Designing a minibinder against restriction endonuclease subunit S

The target is a bacterial restriction endonuclease subunit S, or possibly one domain of it. Its binding site combines helix, strand and loop residues into a largely nonpolar surface with several charged side chains.

Target sequence: MGGCTSHTLGVENWKPFRLNELFDIKYGINMELNSCVETDLDDPEGINFVARTESNNGISERVKKVEGKTPQPAGLITCAGGGSVLSTFLQEEPFYSGRDLYLLIPLQPMSKLAKLFCITVIKGNKYRYSYGRQANITLPYLELMLPATESGCPNFNFMEDYMKSLPYGDRIS

Starting binder, 66 residues in two helices: MSKKEEEFIEALLKAFMTLMQYIATLYELYKEGIISKEELKKLTSIAEKAFEKSNDYIIKEIEKDE

Backbone model:
Amino acid sequence: MGGCTSHTLGVENWKPFRLNELFDIKYGINMELNSCVETDLDDPEGINFVARTESNNGISERVKKVEGKTPQPAGLITCAGGGSVLSTFLQEEPFYSGRDLYLLIPLQPMSKLAKLFCITVIKGNKYRYSYGRQANITLPYLELMLPATESGCPNFNFMEDYMKSLPYGDRIS
Amino acid sequence: MSKKEEEFIEALLKAFMTLMQYIATLYELYKEGIISKEELKKLTSIAEKAFEKSNDYIIKEIEKDE
Repeated sequence: MGGCTSHTLGVENWKPFRLNELFDIKYGINMELNSCVETDLDDPEGINFVARTESNNGISERVKKVEGKTPQPAGLITCAGGGSVLSTFLQEEPFYSGRDLYLLIPLQPMSKLAKLFCITVIKGNKYRYSYGRQANITLPYLELMLPATESGCPNFNFMEDYMKSLPYGDRIS
Repeated sequence: MSKKEEEFIEALLKAFMTLMQYIATLYELYKEGIISKEELKKLTSIAEKAFEKSNDYIIKEIEKDE
């Protein structure tokens, strides 16, 4: 099934949705990297430390497990409220995280490809946060333009199908 | 997944993010009444076709280097 898409985005039929209509938004574990013991990228016991950066899927270091701190589970979306604001990534491994990092937990079932669609749309709004503007308080109310069903709900099935139709889309999921 | 496939997927997602950024801007112009719904449809369609063309070009470049 790959190849050039026969799906069009149909943006004229998209609707605005607030981020808090799509996700339960929780502040991350907020650890200090300086209090962690850094380890090698190849350490099988290492834990990703997610920060407010745009690079490397948000991962600033790998660290040794911290006693008494349970890593946040794989499958969560991280979104920066400060630093590189709206840097947003799907975390495919358990992780610790630092300050001004939020977890976006889908309110409805959302496939990996639908998550990546949403992540891309969130990142498309980064231009709004130039010159040190923060999103810590406003993040729940960020409006995303997304494909909608005829009943006016977010169309996660379309988002997934569109991502599948992109070149190598089947390799993403 | 090969390193070339990883590079393409990264480039594709960056291009898609750029497309989403442009669409967000066009939607603001529509909300402000600067462009019509029909103009929004036409401009996003043109941008979407450009995105599709860029994907084809990137694939050819990656495969040519193999």

The binder's first helix runs from target Y168 and I172, past T120, to R128 and M145. Its second helix meets the target's T8 to E12 stretch and P167. All structures and changes in binding described here come from computation, with nothing measured in the lab. Each mutant is made from the working design, the best so far, and compared with it.

1. What does F to H at position 16 do? It is computed to be strongly unfavorable. Binder F16, on the first helix, rests against target F117, T120, Y162 and M163, and with histidine there is no reliable binding pose. A polar ring probably suits this greasy patch poorly. The starting binder remains the working design.

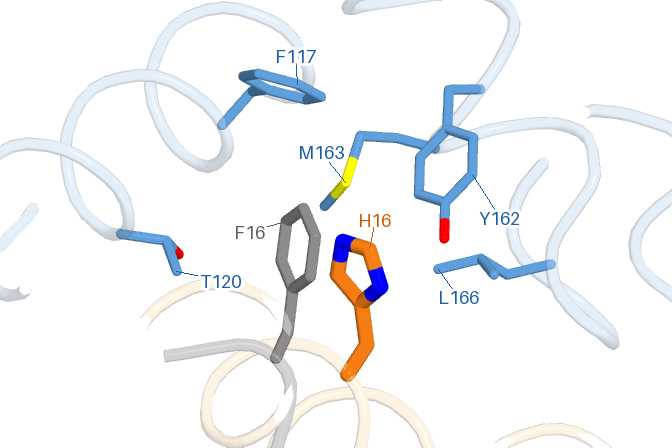
F to H at position 16 beside target F117, T120, Y162 and M163, with the old side chain gray, the new one orange and target residues blue. Dashes in these pictures mark polar contacts in a single prediction; the discussion ignores those that don't recur across predictions.

2. What happens with L to A at position 13, E to K at 28, E to K at 48 and E to A at 63? The set is computed to be highly unfavorable and is dropped. Binder E28 had formed a salt bridge with target R128, and binder E48 a hydrogen bond to the backbone of target L9. The other two had little contact. Either charge reversal could explain why the mutant cannot be placed with confidence, but neither is isolated.

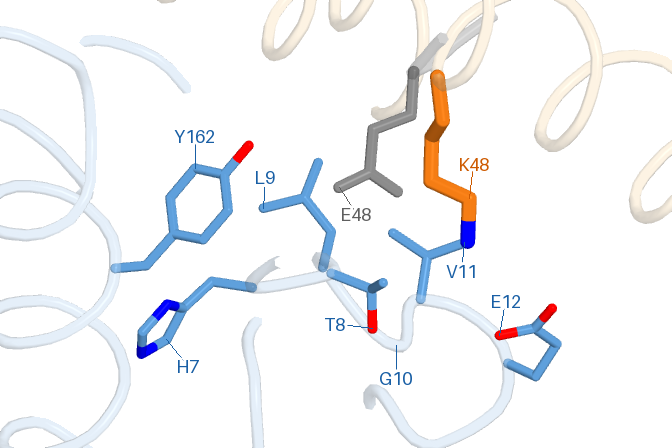
E to K at position 48, with target H7 through E12 and Y162.

3. How does the binder fare with F to Y at position 16, A to M at 24, Y to R at 27 and E to D at 52? The combination is computed to be very unfavorable, with no dependable pose, and is discarded. It adds a hydroxyl near target F117, adds bulk near target G124 and Y127, and replaces the ring lying on target M145 with a charged group. Any of these might hurt, whereas binder E52 only grazed target H7.

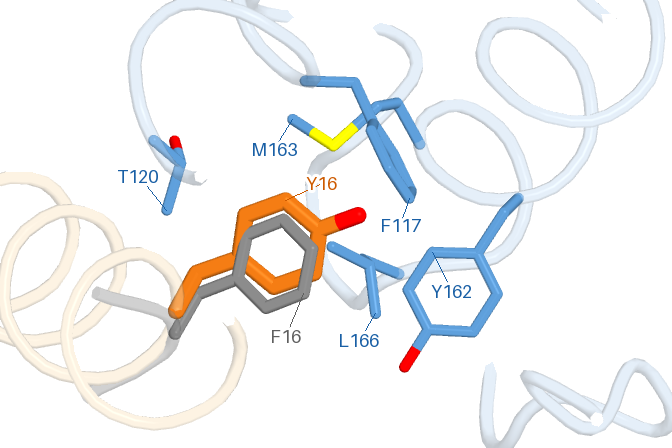
F to Y at position 16, laid onto the earlier design's pose, with target F117, T120, Y162 and M163.

4. What about F to L at position 51? This is computed to be favorable and enters the working design. On the second helix, phenylalanine lay against target L166, while leucine only brushes target L9 and Y162. Binder L13, F16 and I23 gain contacts with target I172, L9 and M145 respectively, although binder F8 and L12 lose some along target L166 to Y168. The benefit may come from this repacking of the first helix.

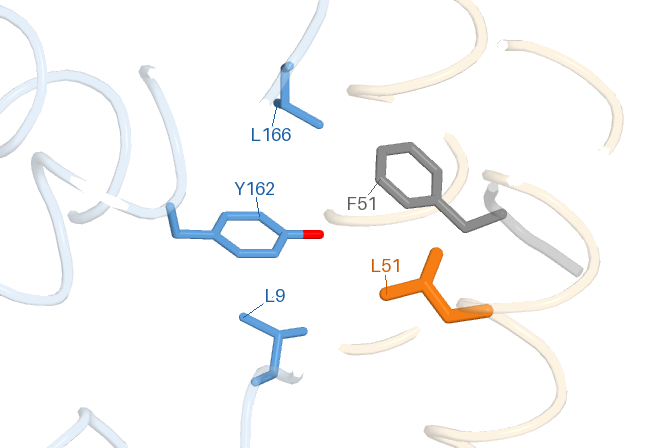
F to L at position 51, near target L9, Y162 and L166.

5. What follows from M to F at position 1, E to N at 28, K to R at 60 and E to R at 63? Together they are computed to be strongly unfavorable, and none is kept. No convincing complex emerges. Binder M1 had touched target R171, while positions 60 and 63 had no lasting contact. Losing the salt bridge from binder E28 to target R128 is one plausible cause.

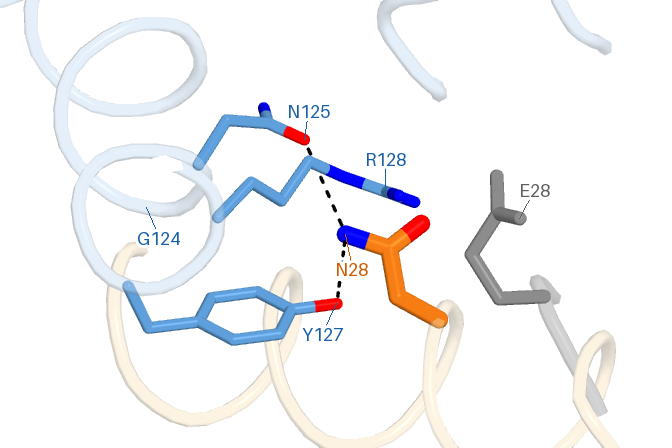
E to N at position 28, with target G124, N125, Y127 and R128.

6. How does F to K at position 16 turn out? Lysine is computed to be highly unfavorable, so phenylalanine stays. The ring had nestled among target L9, F117, T120 and Y162, and the mutant has no trustworthy pose. Burying a charge among these uncharged neighbors is probably costly.

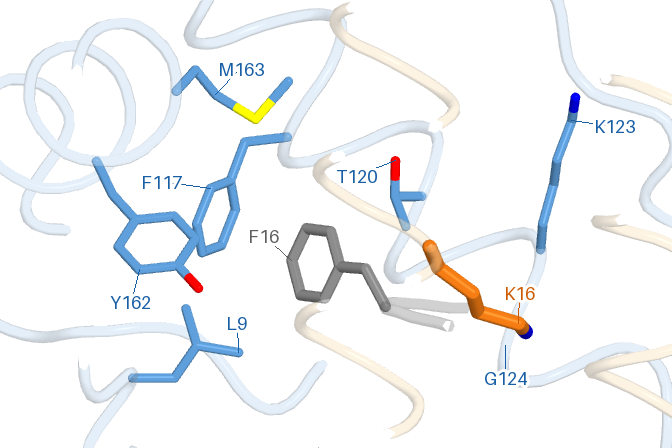
F to K at position 16, among target L9, F117, T120 and Y162.

7. And F to L at position 16? Leucine is computed to be favorable and is carried forward. It keeps the contact with target T120 and trades target L9, F117 and Y162 for M163. The binder shifts, returning its F8 and L12 to their earlier partners on target L166 to Y168 while giving up some other contacts. Leucine preserves the nonpolar character and may allow a better seating in this background.

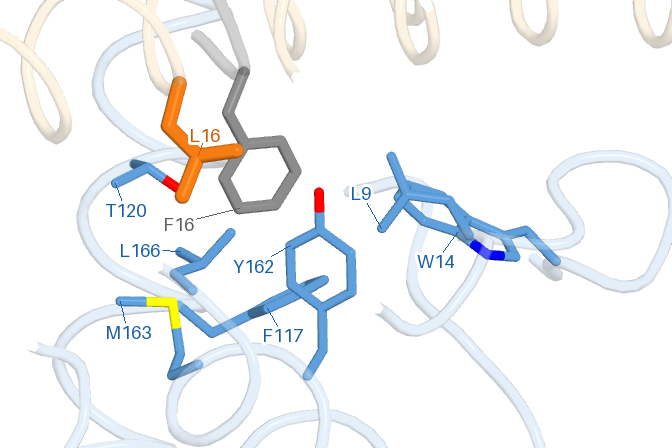
F to L at position 16, with target L9, F117, T120, Y162 and M163.

8. What comes of E to T at position 5, M to V at 20, Y to F at 27 and E to Y at 52? This mutant is computed to be very unfavorable, lacks a reliable pose and is set aside. Threonine cannot keep binder E5's salt bridge to target R171, and phenylalanine lacks the hydroxyl for binder Y27's hydrogen bond to the target V11 backbone. Valine may be too short to replace binder M20 against target W14, F117, T120 and V121. Binder E52 had only slight contact, and the separate effects are unknown.

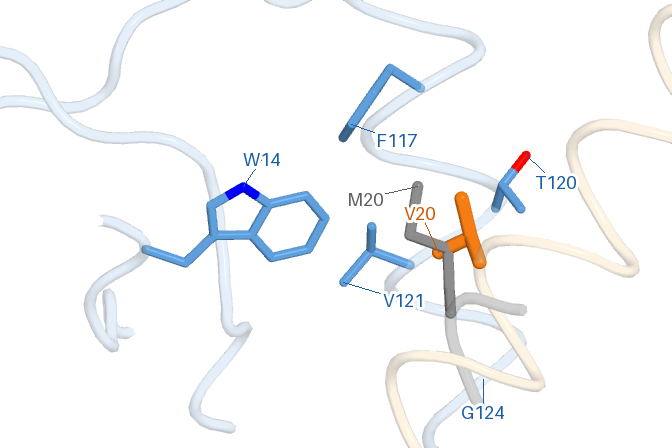
M to V at position 20, beside target W14, F117, T120 and V121.

9. What is the effect of L to Y at position 12? It is computed to be strongly unfavorable, and leucine is retained. Leucine lay on target L166. Tyrosine keeps that contact, reaches target P167 and hydrogen-bonds to its backbone. However, the binder moves, and despite gains elsewhere its L16, M17 and M20 lose target M163, G124 and F117 respectively. The larger ring may improve its own contacts at the expense of the central ones.

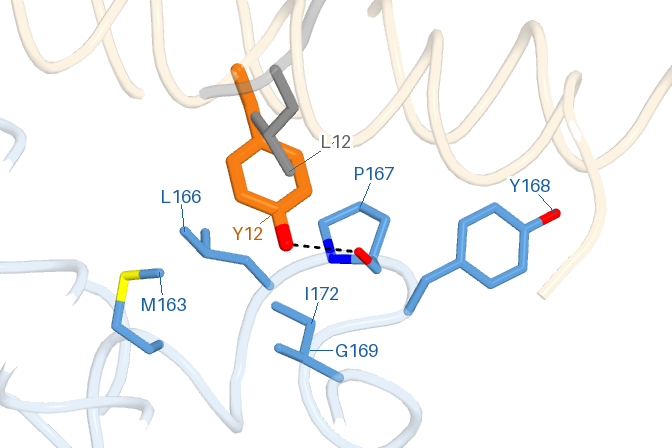
L to Y at position 12, with target M163, L166, P167 and Y168.

10. How do M to Q at position 17, K to R at 31, T to L at 44 and I to V at 59 fare? The group is computed to be favorable, and all four join the working design. Binder Q17 keeps target K123 but leaves G124, while binder L44 covers target E12 as well as V11. Binder R31 stays marginal near target E143, and binder V59 eases away from target P167. Among other rearrangements, binder E48 gains a hydrogen bond to the target G10 backbone. A closer fit along that stretch may help, but no single mutation can be credited.

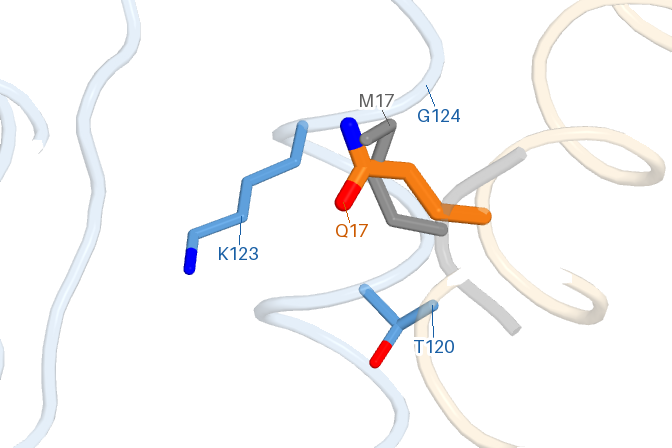
M to Q at position 17, near target T120, K123 and G124.

11. What does L to R at position 19 bring? The change is computed to be highly unfavorable and is not adopted. Leucine only skimmed target L9 and V11, and arginine finds no steady partner. Mixed gains and losses elsewhere do not explain so large an effect. The charge might disturb the binder's own helix packing.

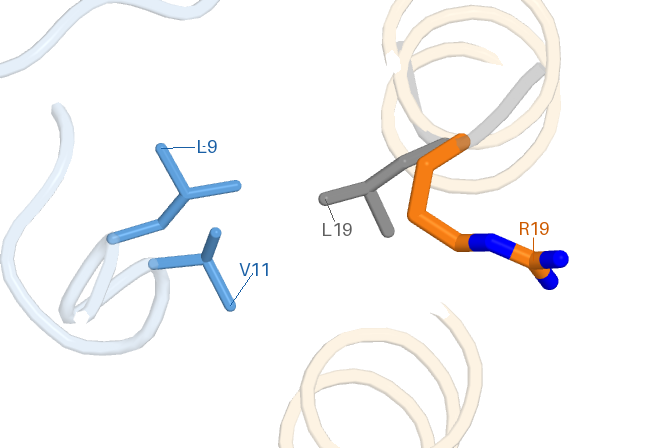
L to R at position 19, with target L9 and V11.

12. What happens on going back from L to F at position 16? The reversal is computed to be about neutral, and leucine stays. Both residues touch target T120 and Y162. The ring adds target L9 and F117, but binder M20 loses target T120 and binder I23 loses target W14. Leucine's earlier advantage seems to depend on the surrounding sequence.

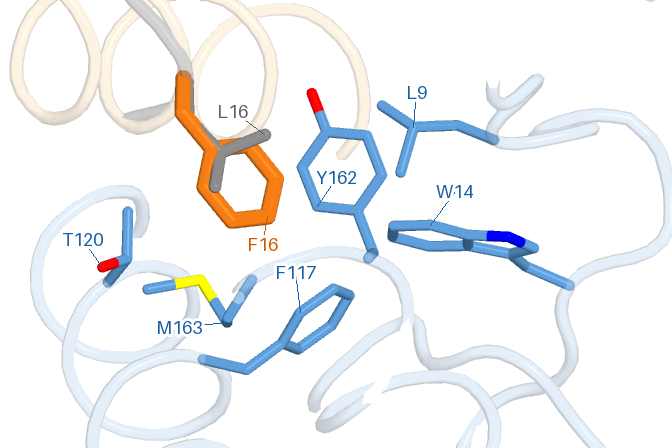
L to F at position 16, among target L9, F117, T120 and Y162.

13. How about A to N at position 24? Little change is computed, so alanine remains. Asparagine keeps the contact with target Y127 and adds hydrogen bonds to target N125 and the G124 backbone, while some neighboring packing is lost. The new bonds may merely repay the cost of removing water from the amide.

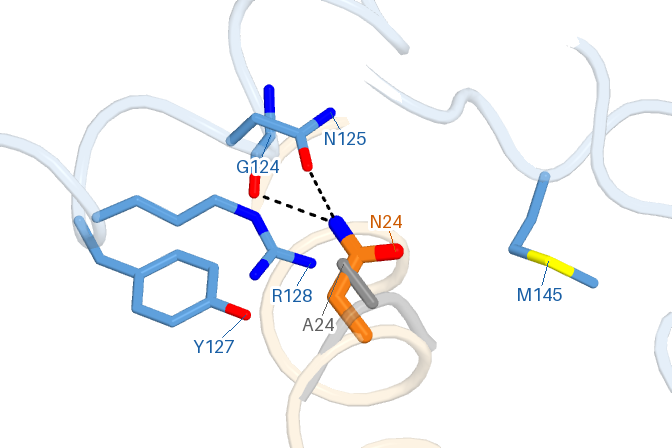
A to N at position 24, beside target G124, N125 and Y127.

14. What results from E to S at position 48? Serine is computed to be strongly unfavorable and is rejected. Glutamate hydrogen-bonds to the backbone of target L9, G10 and V11, and without it the binder cannot be placed reliably. A carboxylate suits a run of backbone NH groups, and serine probably lacks both the reach and the charge to substitute.

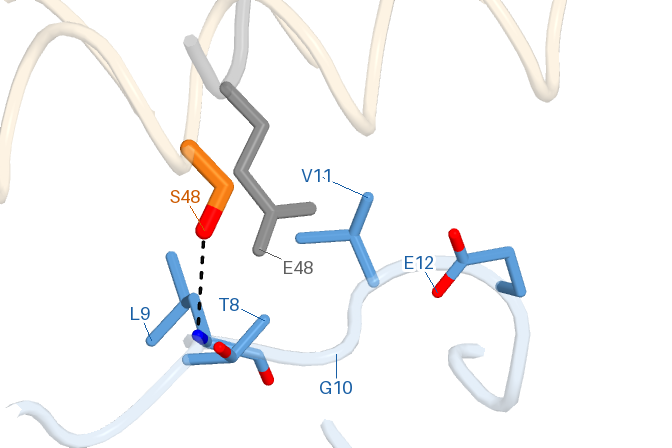
E to S at position 48, with target T8 through E12.

15. Where does L to I at position 16 lead? It is computed to be unfavorable, leaving leucine in place. Both isomers touch target T120 and Y162. Binder M20 loses target T120, but that also happens in neutral mutants, so the contacts give no clear explanation. Isoleucine's branch next to the backbone may fit this helical position less well.

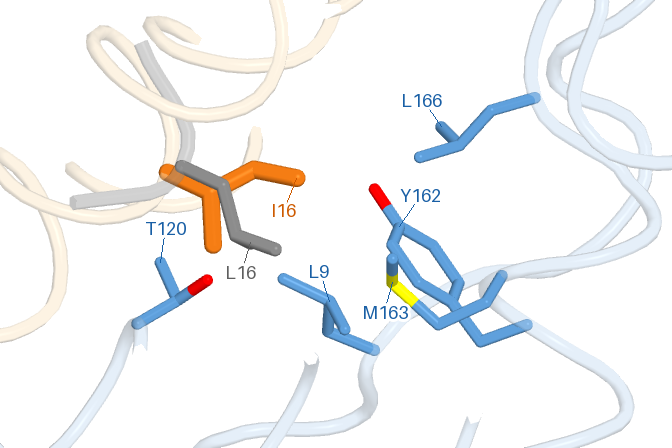
L to I at position 16, near target T120, Y162 and M163.

16. What does E to D at position 28 do? It is computed to be roughly neutral and is not carried forward. Aspartate preserves the hydrogen bond to target Y127 and the salt bridge to target R128, and binder T25 now touches that tyrosine too. The acidic group appears to matter more than side chain length.

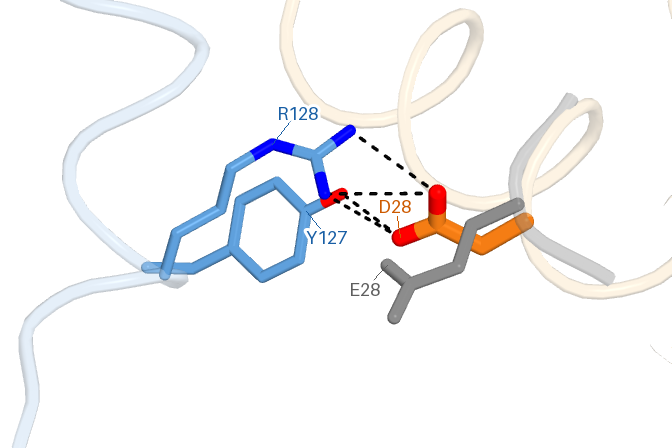
E to D at position 28, with target Y127 and R128.

17. How does I to L at position 9 compare? The computed result is essentially unchanged, and isoleucine is kept. Leucine holds target I172 but loses target Y168. That tyrosine also loses its hydrogen bond with binder E66 and gains a contact with binder M1, which may partly compensate.

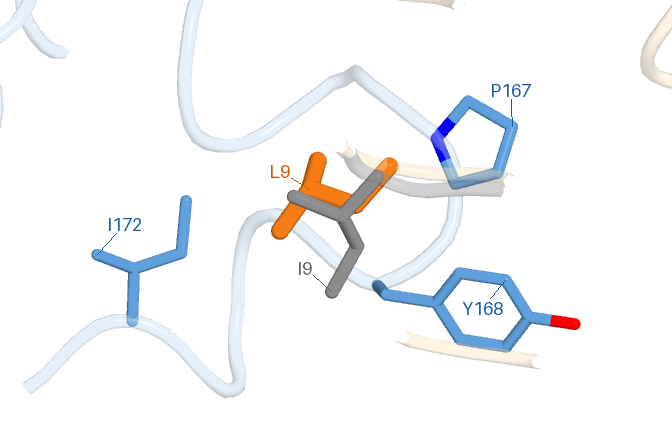
I to L at position 9, beside target P167, Y168 and I172.

18. What about L to F at position 44? This is computed to make little difference, so the working design stands. Both side chains lie against target V11 and E12. Binder Y27 gains target P16, while binder M20 and I23 lose some packing. The site seems to accept a ring without rewarding its bulk.

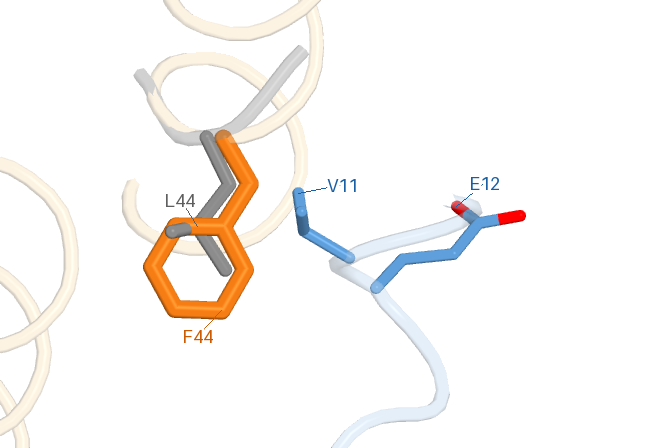
L to F at position 44, with target V11 and E12.

19. What is the effect of L to Y at position 51? Tyrosine is computed to be about neutral, and leucine remains. Where leucine only grazed target L9 and Y162, tyrosine presses against both and hydrogen-bonds to the latter. Binder V59 also gains target P167. The added contacts bring no clear predicted benefit, but the tolerated ring suggests that small size is not essential here.

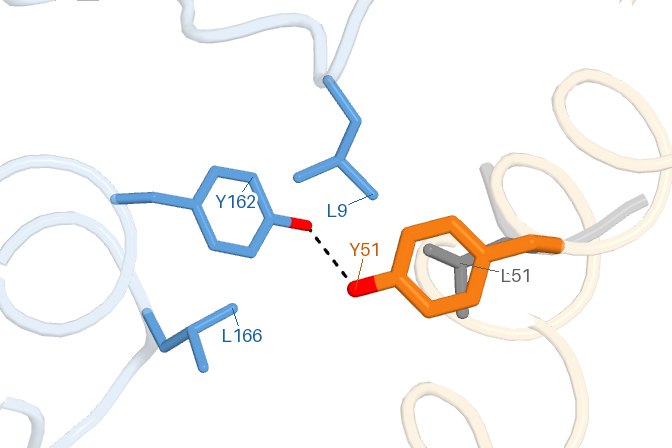
L to Y at position 51, near target L9, Y162 and L166.

The best design overall is mutant 10, computed to be far more favorable than the start, with a confidently predicted interface. It carries F to L at position 16, M to Q at 17, K to R at 31, T to L at 44, F to L at 51 and I to V at 59.

Final sequence: MSKKEEEFIEALLKALQTLMQYIATLYELYREGIISKEELKKLLSIAEKALEKSNDYIVKEIEKDE

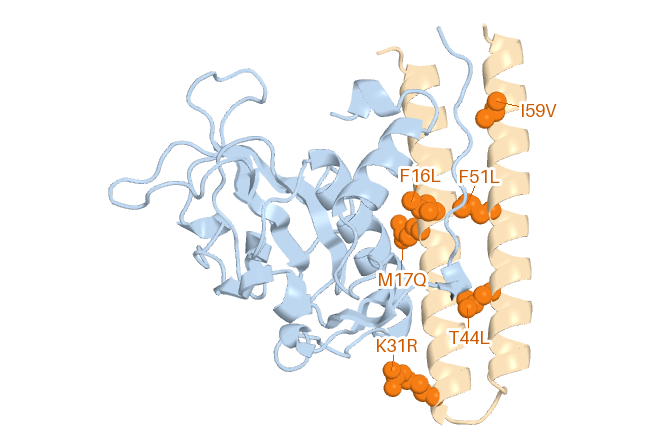
The whole final complex, with the target pale blue, the binder pale orange and side chains that differ from the start as orange spheres.

The predictions favor a nonpolar face on the first helix, supported by well-placed acidic residues. The clearest preferences are leucine or phenylalanine at binder position 16, against target T120 and Y162, and glutamate at binder position 48, against the backbone of target L9 to V11. Leucine is favored over tyrosine at binder position 12 and over arginine at 19. Binder M20 on target W14 and V121, binder Y27 on target M145 and binder E5 beside target R171 also carry the modelled interface, though they are only changed in groups.

There is latitude elsewhere in the binder: either acid at 28 facing target R128, isoleucine or leucine at 9, alanine or asparagine at 24, leucine or phenylalanine at 44, and leucine or tyrosine at 51. The predictions argue against histidine, lysine or, less severely, isoleucine at 16, and against serine at 48. They also favor judging the interface as a whole, since an extra hydrogen bond or a larger side chain need not improve predicted binding.